A binder for this target has to cope with a chemically mixed surface, where aromatic and aliphatic side chains lie among acids, bases and amides. Covering a greasy group is usually favorable, while burying a polar one costs water contacts that must be replaced. The target is a [ribosomal protein bS18]-alanine N-acetyltransferase from Mycoplasmatota, and the binder is a 74-residue helical miniprotein. All structures and outcomes here are computed predictions, not laboratory measurements.

Target sequence: MKPIIRFMSVDDIPKIVAEDRRILGQTLGEKTLRTELADNPFTEYYVLEDKVTKAFYGHVSVWIDTPLAQIINIYIVPEQQRAGLGTFLIEFVLTLLKSRGCNTLTLEVRPTNAAAIAFYQKFGFTKMTVRKQYYEDGEDADLMLLNF

Starting binder: MRERIEEVLERIRRLDEEGHHPPYLYRFVTRYAPFIVSAPREDRRRIARVIERAFERRGGLPPEIRELLEELER

Predicted structure:
Amino acid sequence: MKPIIRFMSVDDIPKIVAEDRRILGQTLGEKTLRTELADNPFTEYYVLEDKVTKAFYGHVSVWIDTPLAQIINIYIVPEQQRAGLGTFLIEFVLTLLKSRGCNTLTLEVRPTNAAAIAFYQKFGFTKMTVRKQYYEDGEDADLMLLNF
Amino acid sequence: MRERIEEVLERIRRLDEEGHHPPYLYRFVTRYAPFIVSAPREDRRRIARVIERAFERRGGLPPEIRELLEELER
């Protein structure tokens, strides 16, 4: 396993849409994601893959409005969890954001996702507030904050 | 300012037309809330109608969004 992170490209879109639906139950969709890659200067989209086999491991997208940033989407595919890839991806994001002059990062997470919450807490994220009825199914989101 | 408002409207319309889930729309709207609230009254009301229609198609208005729309409609 030789993980590498690179910019998402239009060729990735079909895979991203399929995996977003499988893992998150939602997606930006092909048309919107294509437009985002071409025309959105504030959001950066990255793919995590194997350098040699090109196997898809996950992706992350971040909204950057220096000195603030937000994770829009982030996951590691279930088949590759517990291999340290989540840490690899988060450390990449923090290094990127520091290089852009950012000092604050937020994300939303389902309160029922204890594993993700525990994972983010290890990096120093803390719960800032609750966004009521954030998800389509009516579940609230915990808004988590990291200062760095 | 006027081009910035049209950019916000176009982004919301695009998210709505693509059938995006409330979390992405929610996040975009709340990210731009300070800018939207400070816009001229006519622009605030236009944006509010677009936001309301988009959330109507996705299960209704979360409390935070409803409160924002009330502020925009003043």

Each step changes the template, meaning the best design so far. The first template is the starting binder, for which no dependable docking arrangement emerges.

The first step is E18->R + R31->Q. Benchmarked against the template, this variant ranks higher for predicted binding. A defined pose appears: binder R18, in helix 1, lies against target K31 and T32, while binder Q31, in helix 2, rests on target W63 and hydrogen-bonds to Q70. Either change could be responsible, and both are carried forward.

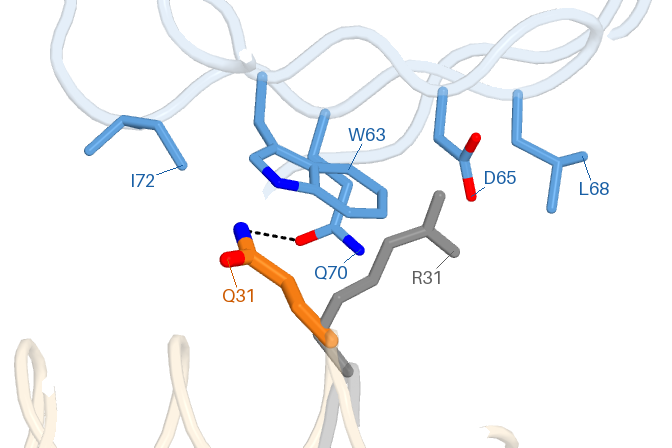
R31->Q beside target W63, Q70 and I72, with the old side chain gray, the new one orange and target residues blue. In every panel, a dashed line is a polar contact in that particular model; a bond that most other predictions lack is treated as absent in the text.

The effect of L15->F + R27->K + P63->E on predicted binding is a reduction. The pose becomes uncertain. Binder L15 only grazes the target and P63 leans on target K132, but R27 bridges to target E108 and hydrogen-bonds to Y134 and the I72 backbone. Lysine may be unable to reproduce that network, though three simultaneous changes obscure the cause. The template stays.

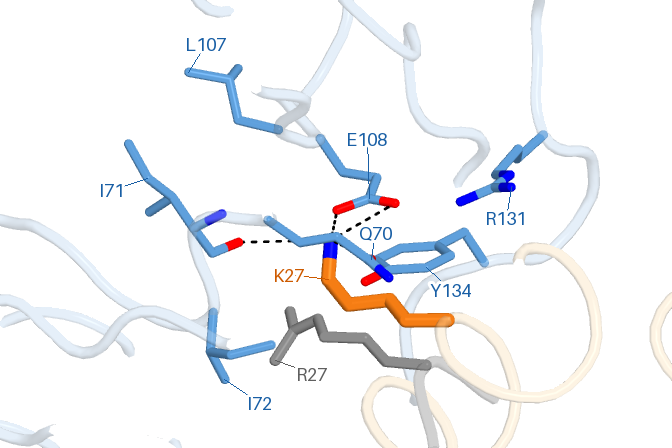
R27->K near target I72, E108 and Y134.

Y24->E renders the binder much less sticky toward the target in the prediction. The tyrosine, in helix 2, lies across the target's Q26, T27 and L28 loop, and without it no reliable pose remains. A charged carboxylate is probably a poor substitute for a broad ring here.

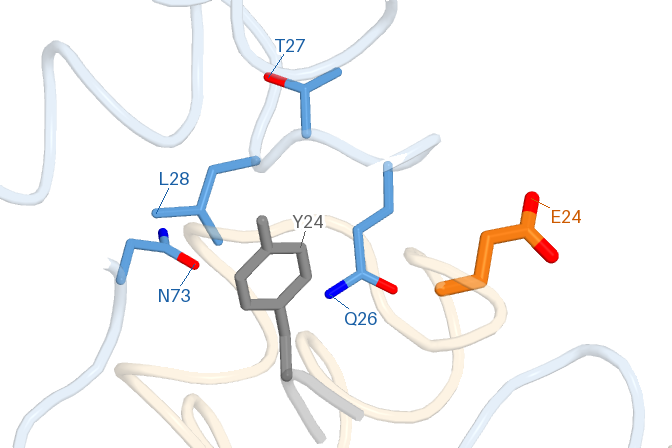
Y24->E laid onto the earlier pose, by target Q26, T27 and L28.

Predicted binding strength for P23->V + Y24->G + E64->Q is far lower than for the template. The binder gives up the proline that sits against target Y134 and Y135, the ring at position 24, and the charge that pairs with target R131. Docking becomes uncertain, and the blame cannot be divided.

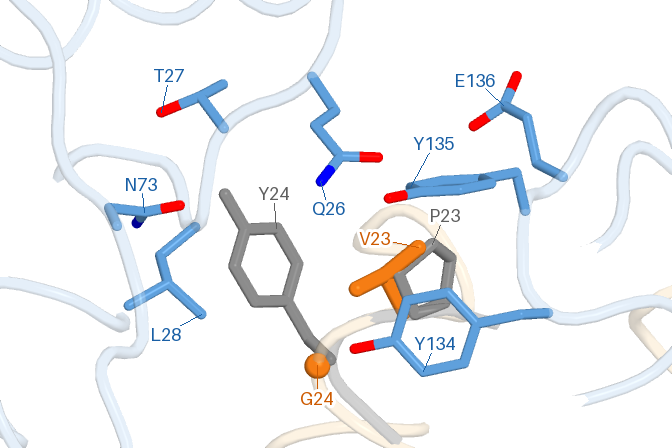
P23->V + Y24->G laid onto the earlier pose, near target Q26, L28, Y134 and Y135.

With Q31->R + E64->R, the modelled association deteriorates sharply. No convincing pose survives. Binder Q31 had touched target W63 and Q70, and E64, in helix 4, had formed a salt bridge with target R131. Reversing the latter charge could turn attraction into repulsion, although that change is not tested alone.

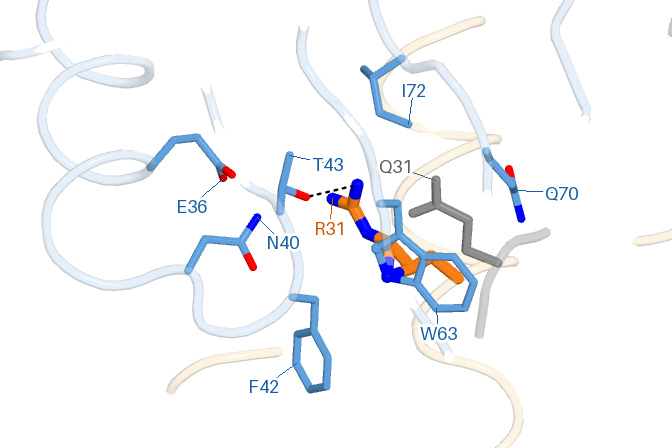
Q31->R among target F42, W63, Q70 and I72.

Against the template, H21->N + P22->R + Q31->R ranks higher for predicted binding. The pose shifts. Binder loop residue 21 trades target Q26 and E136 for L28. At the start of helix 2, R22 hydrogen-bonds to the target Q133 backbone and uses its own backbone to bond with E136, which proline, lacking an amide hydrogen, cannot do as a donor. Binder R31 keeps contact with target W63 and pairs with D65, so arginine is acceptable there in this context. The three changes enter the template together.

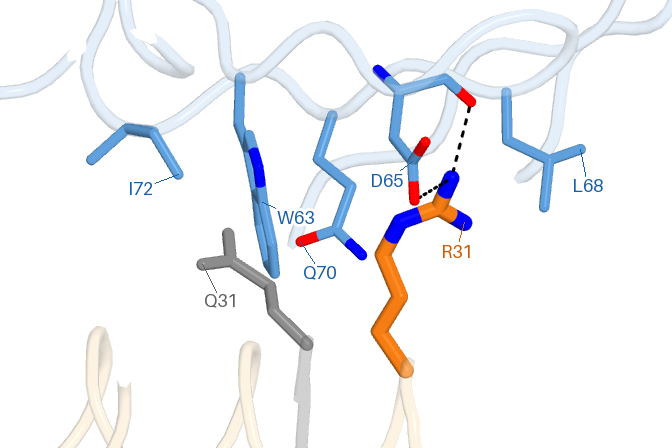
Q31->R near target W63, D65, L68 and Q70.

For R27->G + P62->V, the computed effect on binding is a reduction. Binder R27 had covered target Q70 and I72 and bonded with E108 and Y134, whereas glycine hardly reaches the surface. Loop residue V62 adds contact with target Q133, but that may not offset an emptied site and a more flexible helix.

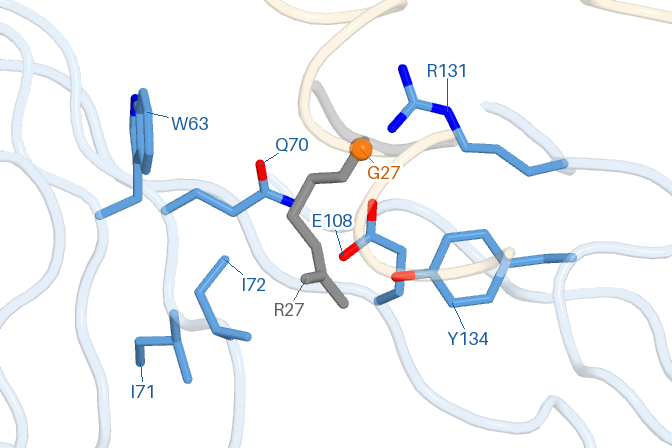
R27->G facing target Q70, I72, E108 and Y134.

R22->Y + R27->H is expected to leave the binder far less sticky. The pose is no longer dependable. Two binder arginines go at once, one engaging target Q133 and E136, the other I72, E108 and Y134. The stiffer rings may fit poorly, but neither change is isolated.

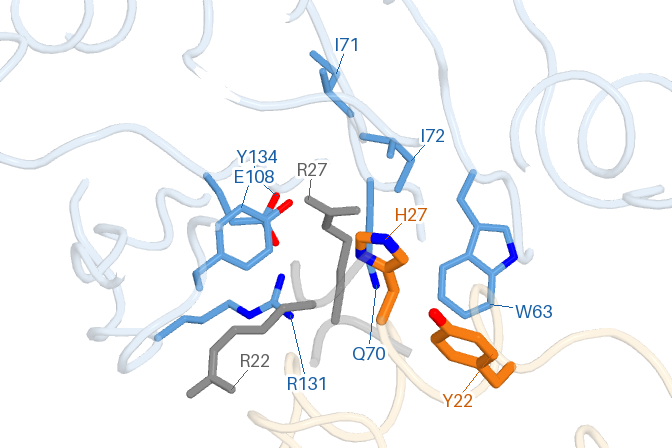
R27->H + R22->Y, with target W63, I72, E108 and Y134.

The R18->W + Y26->H variant has lower predicted binding strength than the template. Binder W18 keeps a backbone hydrogen bond to target T32 and touches T35, but forfeits the salt bridges with E36 and D39. In helix 2, H26 meets target R131 and Y134 as tyrosine did, with a smaller ring. Lost charge pairing in this pose or thinner packing could explain the decline.

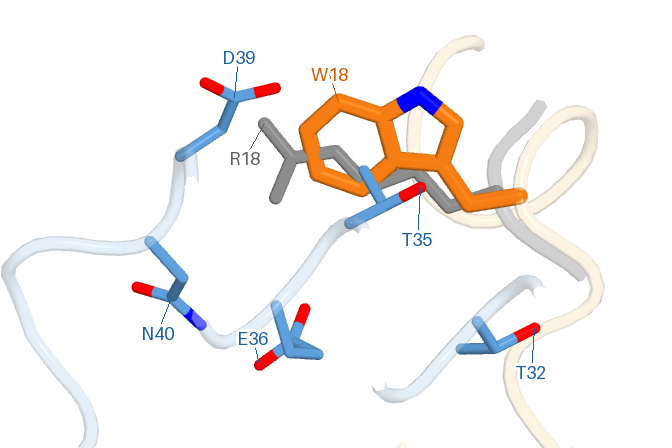
R18->W alongside target T32, T35, E36 and D39.

With N21->D + R22->S, the predicted association falls off steeply. No trustworthy pose is found. Binder N21 had lain on target L28, and R22 had engaged Q133 and E136. Replacing a positive charge with a neighboring negative one plausibly disfavors the approach to acidic E136.

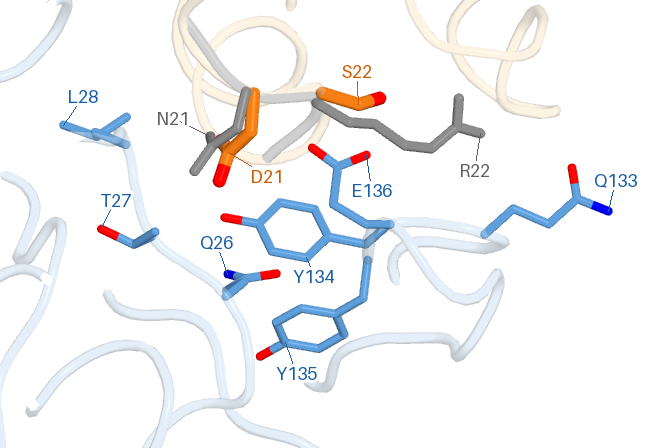
R22->S + N21->D laid onto the earlier pose, near target L28, Q133 and E136.

Benchmarked against the template, R18->D ranks higher for predicted binding. The pose shifts again. Binder residue 18 abandons its salt bridges with target E36 and D39, settles against G29 and K31, and hydrogen-bonds to the backbone of E30 and K31. A short carboxylate suits the exposed backbone amides at the start of a helix, which may be the advantage. Binder R22 also gains contact with target Y134. This single change joins the template.

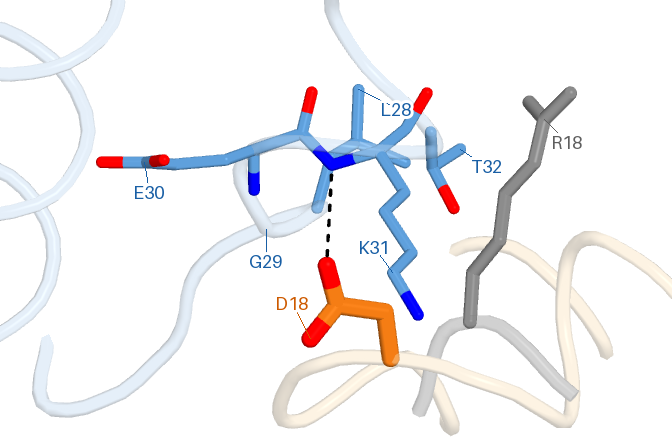
R18->D with the old binder laid onto the new pose, beside target G29, E30, K31 and T32.

The predicted effect of R14->W + Y24->R is weaker binding. In helix 1, W14 touches target T35 and E36 but loses a backbone hydrogen bond to T32. Binder Y24 had spanned target T27, L28, I72 and N73. Arginine retains only L28 of these, reaching instead to E36 and Y45. The new polar bonds apparently fail to repay what the pair of changes costs.

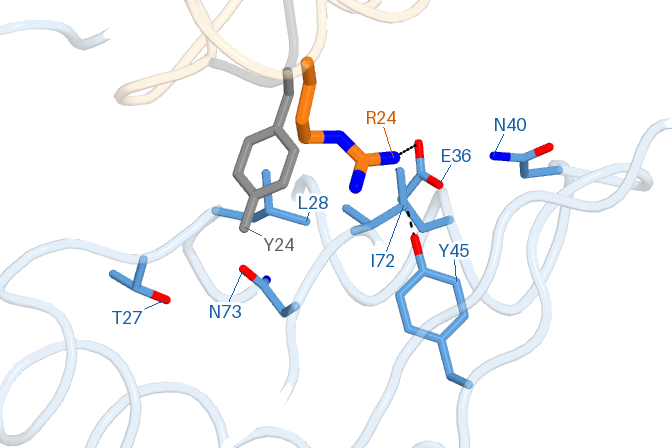
Y24->R among target L28, E36, Y45 and I72.

Y26->Q + P62->E makes the modelled binder much less sticky. The docking arrangement becomes uncertain. Binder Y26 had rested on target R131 and Y134, while P62 only brushed K132 and Q133. Losing the aromatic face is a plausible cause, though removing proline could also loosen the binder's loop.

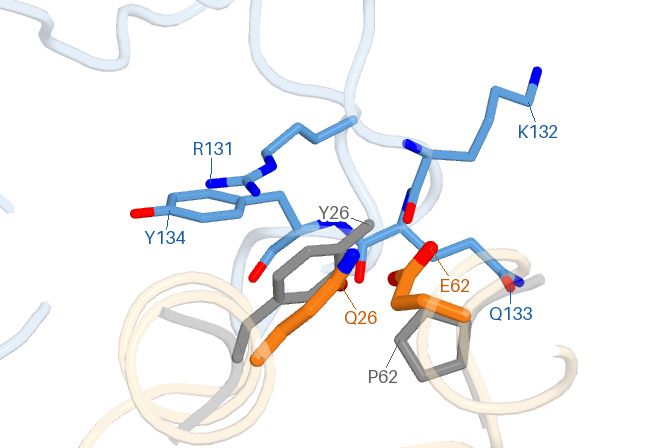
Y26->Q + P62->E laid onto the earlier pose, by target R131, K132, Q133 and Y134.

Binding for Y24->V is predicted to be weaker than for the template. Valine still touches target L28, but misses T27 and I72 and cannot hydrogen-bond to N73. This isolated change suggests that hydrophobicity alone is insufficient: tyrosine's reach, and perhaps its hydroxyl, matter.

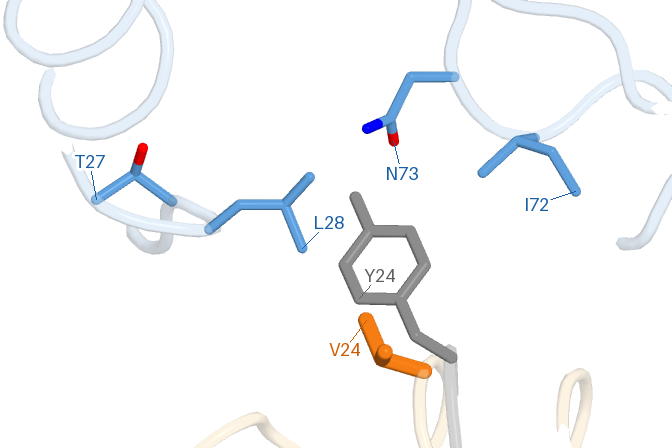
Y24->V beside target T27, L28, I72 and N73.

With D18->S + Y26->L, the computed association deteriorates greatly. Binder S18 touches target L28 but loses the hydrogen bonds to the E30 and K31 backbone. Binder L26 keeps target Y134 and lets go of R131, and R22 slips off Y134 and Y135. Two separate patches weaken together, so the template stays.

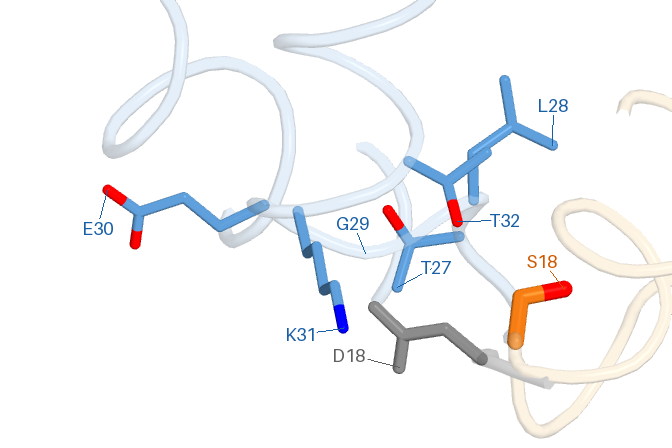
D18->S near target L28, G29, E30 and K31.

R31->L ranks about equally with the template for predicted binding. Leucine rests on target W63 as arginine does, but lacks the hydrogen bond to Q70. Covering the indole therefore seems to matter more than that bond or the charge. The template keeps its arginine.

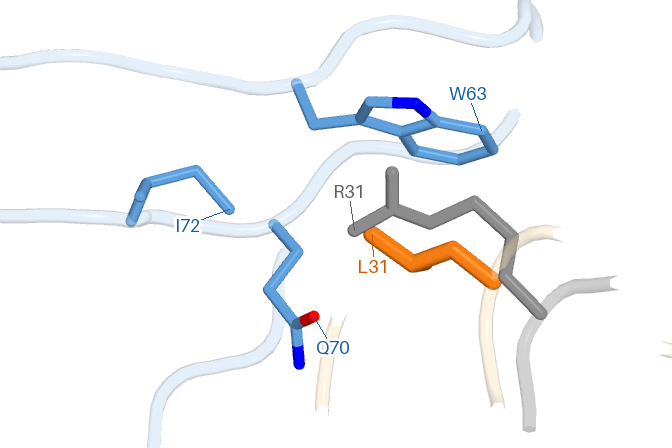
R31->L next to target W63, Q70 and I72.

The effect of H20->T + R27->L on predicted binding is a large improvement. Binder loop residue 20 moves from target Q26 and T27 to T32, where threonine both packs and hydrogen-bonds, and neighboring N21 takes up a bond to the T27 backbone. Binder L27 surrenders arginine's polar network, including the salt bridge with target E108, and nestles against W63, Q70 and I72. Burying a nonpolar side chain there may be cheaper than burying a charge. The credit is shared, and both changes pass into the template.

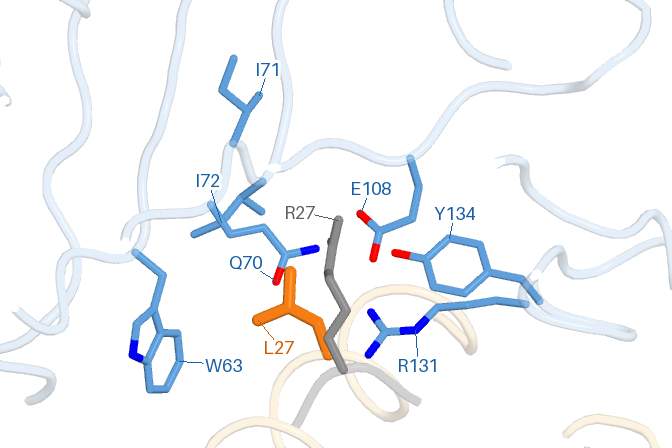
R27->L among target W63, Q70, I72 and E108.

D18->R + L27->H is predicted to render the binder far less sticky. Binder R18 leaves target K31 for hydrogen bonds with T32 and T35, and T20 loses its hold on T32. Binder H27 hydrogen-bonds to target Q70, E108 and Y134 but no longer covers W63. Both changes add polar bonds, which apparently do not make up for the contacts displaced.

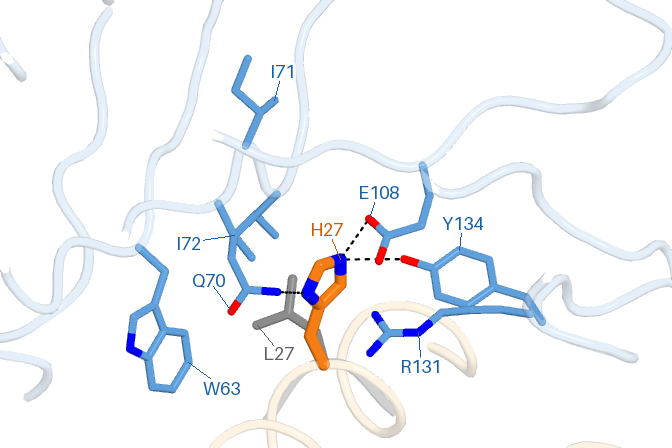
L27->H near target W63, Q70, E108 and Y134.

The best design overall is the template formed by H20->T + R27->L. It differs from the start by E18->D + H20->T + H21->N + P22->R + R27->L, has a confidently modelled interface, and ranks far higher for predicted binding.

Final binder: MRERIEEVLERIRRLDEDGTNRPYLYLFVTRYAPFIVSAPREDRRRIARVIERAFERRGGLPPEIRELLEELER

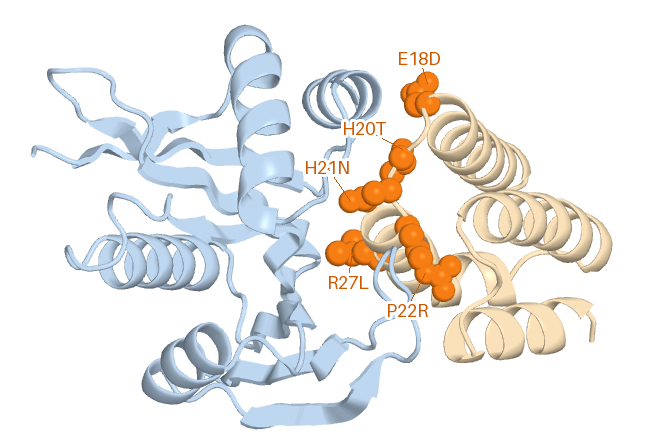
The final complex, with the target pale blue, the binder pale orange and side chains that differ from the start as orange spheres.

The predictions favor a binder whose second helix carries the interface with mostly aromatic and nonpolar side chains. The clearest preference is tyrosine at binder position 24, which finally covers target L28, T32 and I72 and hydrogen-bonds to E36. Leucine at 27 fits against target W63 and I72, although its benefit is seen only together with T20. Binder F28, R31 and Y32 also surround W63, and position 31 accepts leucine about as well as arginine. Binder P23 and Y26 meet the target loop around Y134, and the variants that replace them, always alongside other changes, fare worse.

Around that core, the predictions favor well-placed polar groups: aspartate at binder 18 by target K31, threonine at 20 on T32, asparagine at 21 by T27, and arginine at 22 along Q133 and E136. Binder R11 and E64 supply salt bridges to target E36 and R131. They argue against small or charged replacements at binder 24 and, less directly, against glycine or histidine at 27, loss of the arginine at 22, and removal of the acid at 64. An extra hydrogen bond or salt bridge is not by itself a reason to expect tighter binding, especially when it comes at the expense of packing.